Q: The target is a carrier domain-containing protein from Alteromonas: MSLNVLELLKSTIGQVKGEDFSDTPTSSPLDLDSINRITLIAEMENVFNINISDMDIEPETFESIDSLSSFVKGVIK

The starting binder is an antibody Fv: VH: QVQLKESGPGILQPSQTLSLTCSFSGFSLETDVWLVSWIRQPSGKGLEWLAHIYSDDIKAYNPSLKSRLKISKDTSNNQVFLKITSVDTADTATYYCVQEDEDYWGQGTSVTVSS VL: DIVLTQSPGSLAVSLGQRATISCRASESGSEILSKFMHWYQQKPGQPPKLLIYRVSNLDSGIPDRFSGSGSRTDFTLTINPVEADDVATYYCQQQQVLSMTFGAGTKLEIK

Modelled complex:
Amino acid sequence: MSLNVLELLKSTIGQVKGEDFSDTPTSSPLDLDSINRITLIAEMENVFNINISDMDIEPETFESIDSLSSFVKGVIK
Amino acid sequence: QVQLKESGPGILQPSQTLSLTCSFSGFSLETDVWLVSWIRQPSGKGLEWLAHIYSDDIKAYNPSLKSRLKISKDTSNNQVFLKITSVDTADTATYYCVQEDEDYWGQGTSVTVSS
Amino acid sequence: DIVLTQSPGSLAVSLGQRATISCRASESGSEILSKFMHWYQQKPGQPPKLLIYRVSNLDSGIPDRFSGSGSRTDFTLTINPVEADDVATYYCQQQQVLSMTFGAGTKLEIK
């Protein structure tokens, strides 16, 4: 049972939206509102131990689990 | 059936570089998502995580050993590698590779750094 | 950096009794990350085997006399009732994306 960026991100999005994303296709639209996005940014900083709140993050980043995963992997690397 | 097999030199001298190979069968490292770790255990002692590598090449190292460790992969040959430089007797242990997604462990390879 | 402190270091329990093993993390970091605590069993001469993943989930084939609980920094493995086959060393593990930590282990013996 491994923890990777994708699994941790599903858990984080699930906490923010109050839903279970374990079986959600990673390309599916997330439909995050602006409050969700602000909350998600804060939770991602805490969970991944990264600093992204000062970044100018493109809206497309929040479209799916895939786009968020690619973004986080780019910051970690 | 998934199997992991560690291979290494068995016995080294102090100051040499320990090179370890983990070879997979029944599982392809060319898949999109996996995590492989190296963990060691000195005889009669506890487990110590050394390093791990993700399929997308994100790498992490035990901070107390980081300057001496290098993890890498060769997915086309179904192998993951660990190098430990400047070994001493404290590096004597059984070394395991682990496929973390399904909790597959190799049987371990014994490494002795003789004085 | 998270340090896991297991207690006791060893214990001896009579057959049929309850064994309780504690694992304490030096910090919680995040509620989500605290859920990535696992328990392993290692018998002499064998590699470790996963018992419980994500605090309380039994791995496939593990008998239900093993159970896990806890949250934040305090986690417990319970074996009830203890059987002879349970003689082993037990390790807690905390997993993060860029790190992994084991407790020092707890040796279980039958008295």
């Amino acid at each position: 049972m491994s923890l990777n960026v994708l699994e941790l991100l599903k858990s984080t999005i699930g906490q923010v939206k109050g839903e279970d994303f374990s079986d959600t296709p990673t390309s599916s639209p997330l439909d995050l509102d602006s409050i969700n996005r602000i909350t998600l940014i804060a939770e991602m900083e805490n969970v991944f131990n990264i600093n992204i709140s000062d970044m100018d993050i493109e809206p497309e980043t929040f479209e799916s689990i895939d786009s968020l995963s690619s973004f986080v992997k780019g910051v970690i690397k | 059936q998934v199997q992991l097999k560690e291979s290494g030199p068995g016995i080294l001298q102090p100051s040499q570089t320990l090179s370890l190979t983990c070879s997979f069968s029944g599982f392809s490292l060319e898949t999109d998502v996996w995590l492989v770790s190296w963990i060691r255990q000195p005889s009669g002692k506890g487990l110590e995580w050394l390093a791990h590598i993700y399929s997308d090449d994100i790498k992490a190292y035990n901070p107390s050993l980081k300057s001496r460790l290098k993890i890498s992969k060769d997915t086309s040959n179904n192998q993951v590698f660990l190098k430990i430089t400047s070994v001493d007797t404290a590096d004597t242990a059984t070394y395991y590779c682990v496929q973390e997604d399904e909790d597959y462990w190799g049987q371990g390879t014994s490494v002795t750094v003789s004085s | 950096d998270i340090v896991l402190t297991q207690s006791p270091g060893s214990l001896a329990v009579s057959l049929g009794q309850r064994a309780t093993i504690s694992c304490r993390a030096s910090e919680s970091g995040s509620e989500i990350l605290s859920k990535f605590m696992h328990w392993y069993q290692q018998k002499p001469g064998q590699p470790p085997k996963l018992l419980i993943y994500r605090v309380s989930n039994l791995d496939s084939g593990i008998p239900d006399r093993f159970s896990g609980s806890g949250s934040r920094t305090d986690f417990t493995l319970t074996i009830n009732p203890v059987e002879a086959d349970d003689v082993a060393t037990y390790y807690c593990q905390q997993q993060q994306v860029l790190s992994m930590t084991f407790g020092a282990g707890t040796k279980l013996e039958i008295k």

Where do they meet?

A: The Fv covers the target's N-terminal M1 to N4, helix residues including L8 and V47, and K73, I76 and K77 at the C-terminal end. All structures and binding effects here come from computation, not measurement. Binder residues carry VH or VL and are numbered sequentially along each chain; unprefixed residues are the target's. Each mutant is compared with the parent sequence, the best design so far.

Q: VL F36, in CDR-L1, packs against L3. Does VL F36S make this binder stickier?

A: No, it is predicted to be less sticky. The mutant has no reliable pose, probably because serine is too small and polar to cover L3.

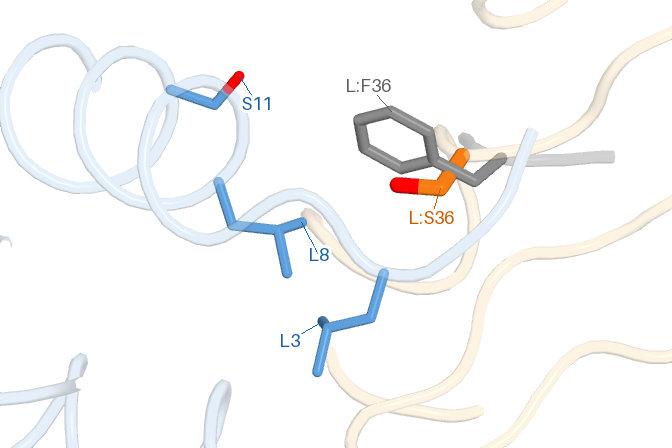
VL F36S near target L3, L8 and S11, with the old side chain gray, the new one orange and target residues blue. In every panel, a dashed line is a polar contact in that particular model; the description keeps to bonds found in a majority of the models.

Q: VH E100, in CDR-H3, makes backbone hydrogen bonds with M1 and S2, while VL S30 grazes N46 and V47. True or false: VH E100Y with VL S30Q would boost affinity.

A: False; predicted affinity goes down. No dependable pose emerges. Both side chains grow, so crowding is plausible, but either could be responsible.

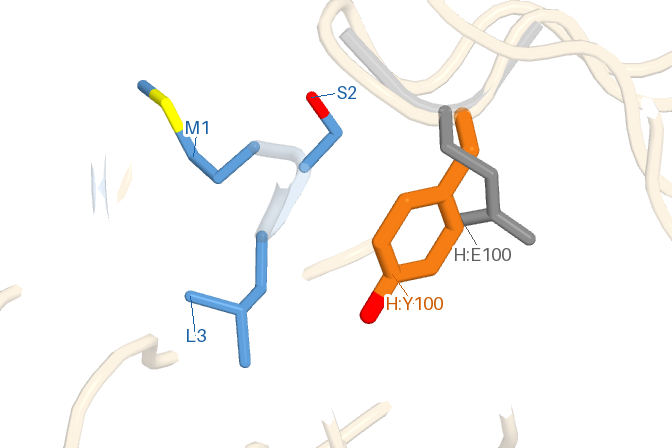
VH E100Y laid onto the parent's pose, near target M1, S2 and L3.

Q: VH V33 brushes N4, and VL V97, in CDR-L3, rests on L3. Is the mutant with VH V33G and VL V97L a stronger binder?

A: Yes, stronger in the model, and it becomes the parent sequence. VH G33 makes no lasting contact, but VL L97 reaches L3, N4, V5, L8 and F48. The longer side chain seems to fill a hydrophobic patch, though the glycine may also contribute.

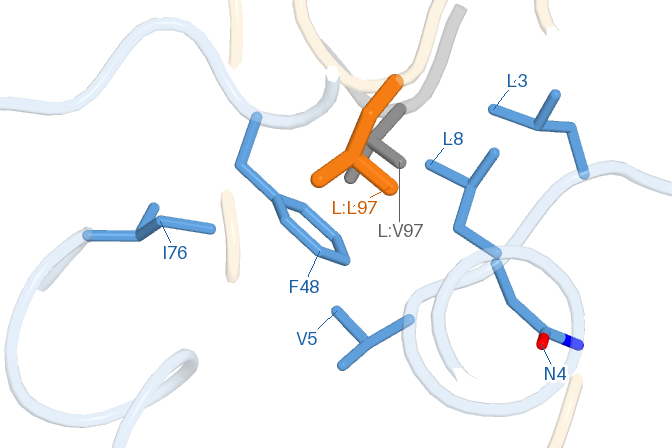
VL V97L among target L3, N4, V5, L8, F48 and I76.

Q: VH Y54, in CDR-H2, hydrogen-bonds to L3's backbone and lies against N4; VL E31 skims Q15. Would VH Y54W with VL E31Q make a stronger or a weaker candidate?

A: Weaker, the prediction suggests. VH W54 keeps the hydrogen bond but leaves N4, while VL Q31 still only skims Q15. VH I58 loses I76 and VL L97 loses L3, so the larger ring may be shifting the fit.

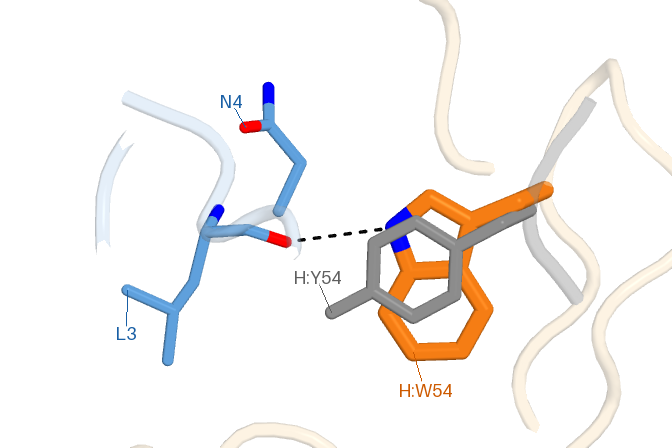
VH Y54W beside target L3 and N4.

Q: VL G29 has no consistent contact, and VL F36 sits on L3. Can I order VL G29R with VL F36Y without worrying about losing binding?

A: Yes, binding is expected to improve, and both swaps carry forward. VL R29 hydrogen-bonds to N46 through its backbone, and both packs against and hydrogen-bonds to N49. VL Y36 stays on L3. The added polar contacts may explain the gain, though neither swap is tested alone.

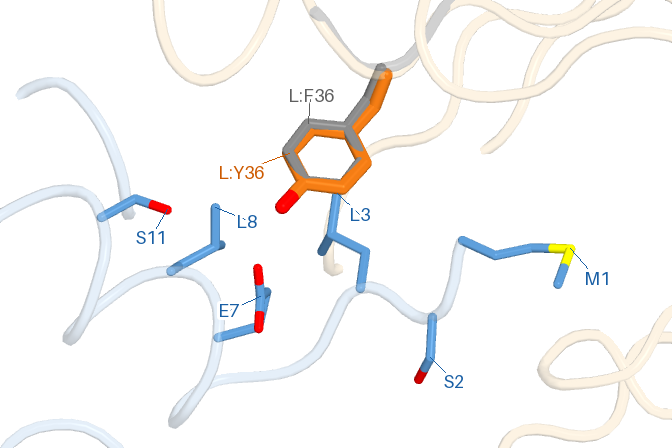
VL F36Y near target L3, E7, L8 and S11.

Q: VH Y54 still touches L3 and N4, and VL Y36 covers L3. Does VH Y54V with VL Y36P make the binder stickier?

A: No, it is modelled as far less sticky, with no trustworthy pose. Two aromatic rings around L3 vanish together, and proline may also distort CDR-L1.

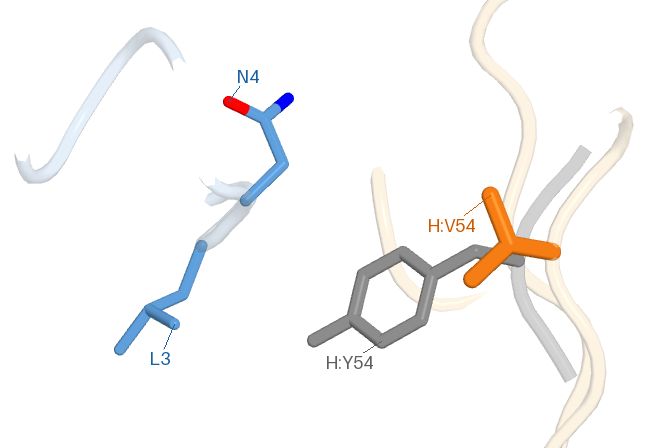
VH Y54V laid onto the parent's pose, near target L3 and N4.

Q: VL L33 contacts L8 and V47, while VL Q96 just reaches L3. True or false: VL L33V with VL Q96E would boost affinity.

A: True, computed affinity goes up, making this the parent sequence. VL V33 keeps only V47, and VL E96 remains marginal. VL S30 now packs against N46 and V47, although VL R29 loses its bond to N46. Perhaps the smaller valine lets the loop settle closer, but the added charge could matter too.

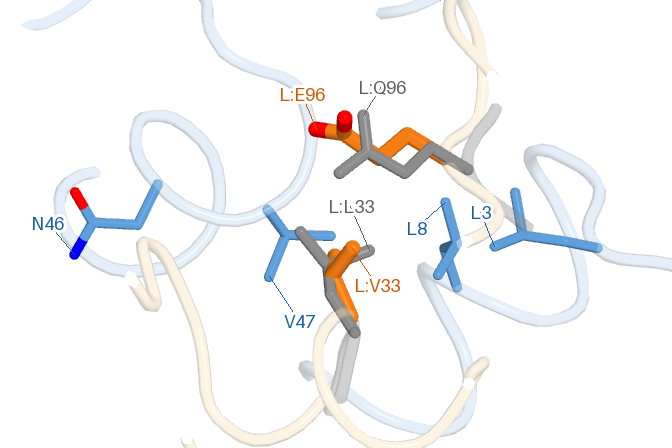
VL L33V and VL Q96E near target L3, L8, N46 and V47.

Q: VH L35, in CDR-H1, has no stable contact at this point. Is VH L35W a stronger binder?

A: Yes, it is predicted to be stronger, and the swap is kept. Tryptophan packs against L3 and hydrogen-bonds to M1's backbone, offering reach and a donor that leucine lacks. VH E100 and VH D101 gain backbone bonds to M1, apparently helping to outweigh the lost bonds from VH Y54 to L3 and VH D101 to S2.

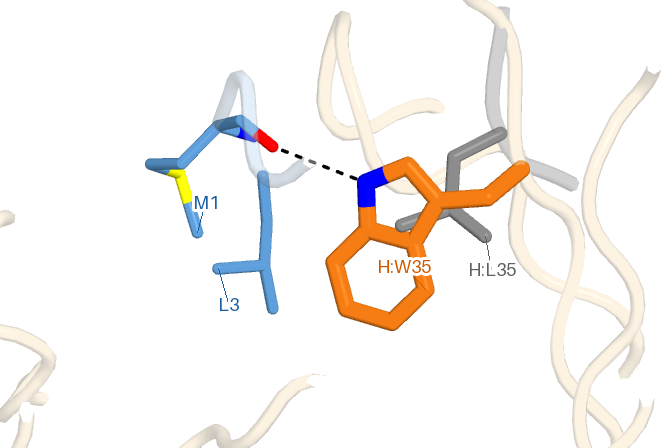
VH L35W beside target M1 and L3.

Q: VL M37, in CDR-L1, makes no persistent target contact. Would VL M37L be a stronger or a weaker candidate?

A: Neither; it seems equivalent in the model, so the parent sequence stays. Leucine also stays clear of the target, and a similar hydrophobic residue there probably changes little.

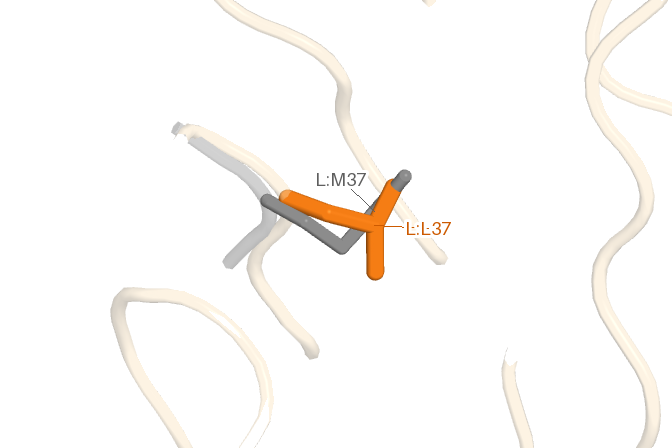
VL M37L, with no target residue close enough to draw.

Q: VH E100 bonds to M1, backbone to backbone. Can I order VH E100K without risking binding?

A: No, predicted binding drops. Lysine only grazes M1, and VH W35 loses its bond there too. A positive charge may be unwelcome near the target's amino terminus, or glutamate may help shape the loop.

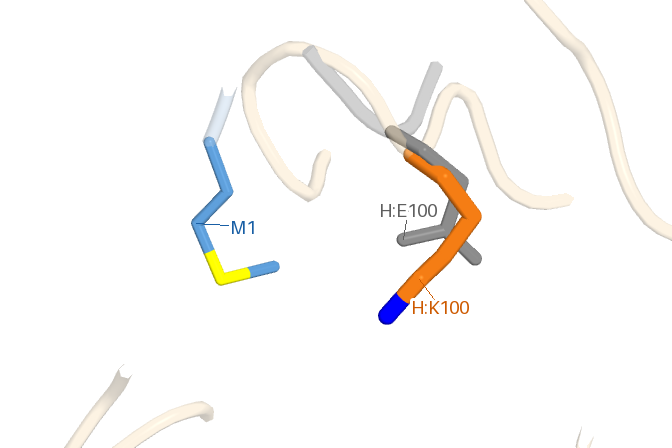
VH E100K beside target M1.

Q: VL Y53, in the framework, leans on M1. Does VL Y53F make the binder stickier?

A: No, it is computed to be about equally sticky, and is not kept. Phenylalanine meets M1 as well, suggesting that the hydroxyl adds little.

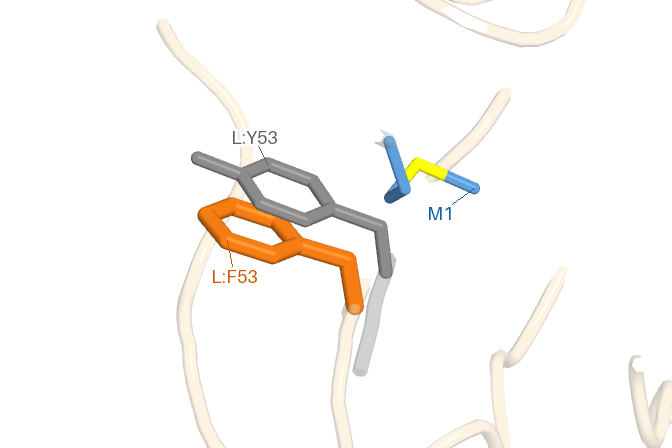
VL Y53F beside target M1.

Q: VH E102 lightly touches M1, and VL L98, in CDR-L3, packs against I76. True or false: VH E102D with VL L98F would boost affinity.

A: False; predicted affinity falls sharply. VL F98 still meets I76, but VH D102 loses touch with the target. Hydrogen bonds from VH W35 and VH E100 to M1, and from VL R54 to S2, disappear. Either the bulkier ring or the shorter acid could be unsettling that grip.

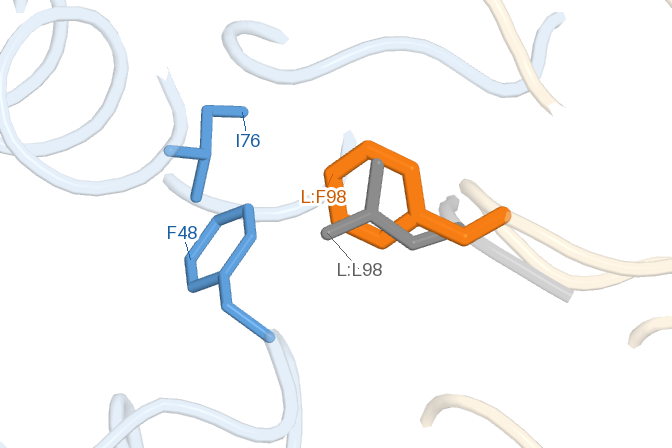
VL L98F near target F48 and I76.

Q: Starting again from VL L98 on I76, is VL L98A alone a stronger binder?

A: No, it is expected to be weaker. Alanine falls short of I76, and VL R54 loses its bond to S2. Leucine's hydrophobic reach appears to help seat the Fv.

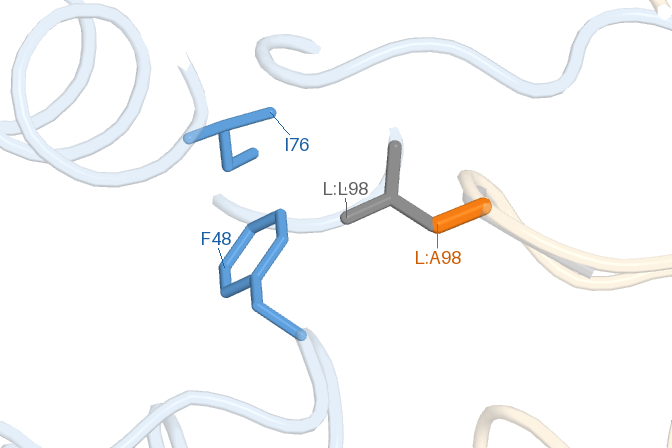
VL L98A near target F48 and I76.

Q: VH D56, in CDR-H2, forms a salt bridge with K73 and a backbone hydrogen bond to K77, while VL L98 covers I76. Would VH D56E with VL L98K make a stronger or a weaker candidate?

A: Far weaker, by prediction. VH E56 keeps the salt bridge but loses K77, and VL K98 trades packing for a hydrogen bond to I76's backbone. VH W35 releases M1 and L3, and VH E100 loses its M1 bond. Charge may suit I76 poorly, though the longer acid could share the blame.

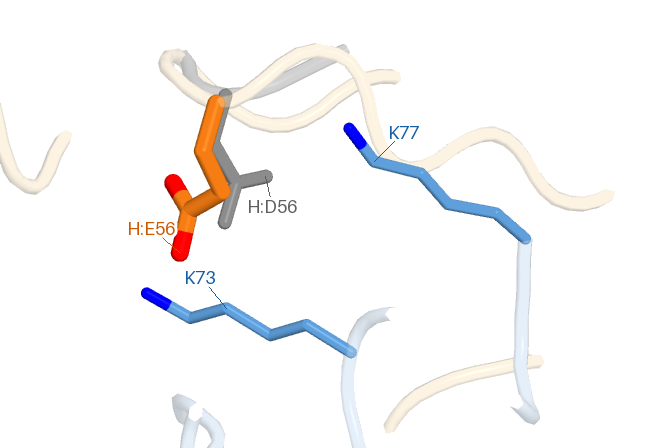
VH D56E near target K73 and K77.

Q: VL L97 nestles against N4, V5, L8 and F48. Can I order VL L97D without worrying about binding?

A: No, predicted binding drops steeply. The model finds no convincing pose, probably because burying a carboxylate in this hydrophobic patch is costly.

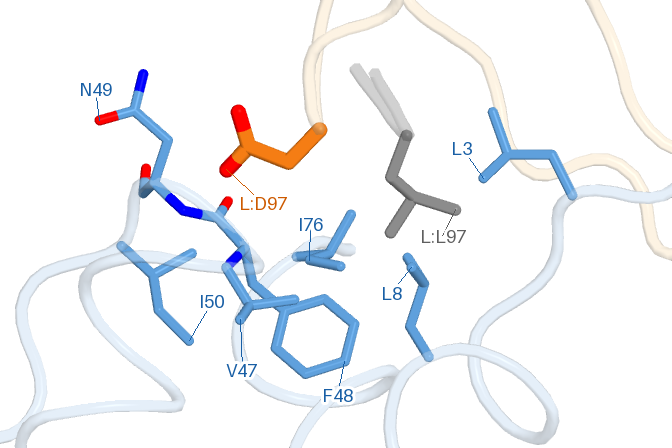
VL L97D laid onto the parent's pose, near target L3, L8, V47, F48 and I76.

Q: Which design comes out best?

A: The one carrying VH V33G and L35W, with VL G29R, L33V, F36Y, Q96E and V97L. It has a confidently modelled interface and is predicted to bind far better than the start.

Its sequence is: VH: QVQLKESGPGILQPSQTLSLTCSFSGFSLETDGWWVSWIRQPSGKGLEWLAHIYSDDIKAYNPSLKSRLKISKDTSNNQVFLKITSVDTADTATYYCVQEDEDYWGQGTSVTVSS VL: DIVLTQSPGSLAVSLGQRATISCRASESRSEIVSKYMHWYQQKPGQPPKLLIYRVSNLDSGIPDRFSGSGSRTDFTLTINPVEADDVATYYCQQQELLSMTFGAGTKLEIK

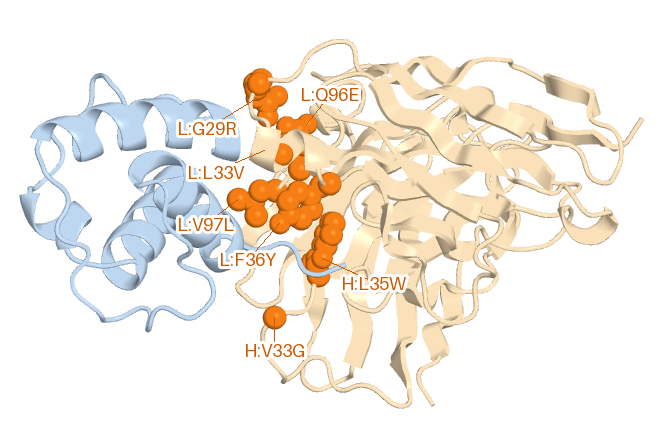
The final complex, with the target pale blue, the binder pale orange and side chains that differ from the start as orange spheres.

Q: What does this target want from a binder?

A: The predictions favor hydrophobic cover at the center: leucine at VL 97 against V5, L8 and F48, leucine at VL 98 against I76, and an aromatic ring at VL 36 over L3. They also favor holding the N-terminus, with VH W35 and the backbones of VH E100 and VH D101 bonding to M1, and VL R54 bonding to S2 and pairing with E7. At the edges, the best design sets VH D56 against K73, VL R29 against N46 and N49, and VL I32 and VL V33 against V47, though their separate contributions are untested.

VL 37 tolerates leucine, and VL 53 phenylalanine. The predictions argue against serine at VL 36, aspartate at VL 97, alanine at VL 98 and lysine at VH 100. Replacing VH Y54, or putting phenylalanine or lysine at VL 98, also looks risky, although that evidence comes only from paired swaps.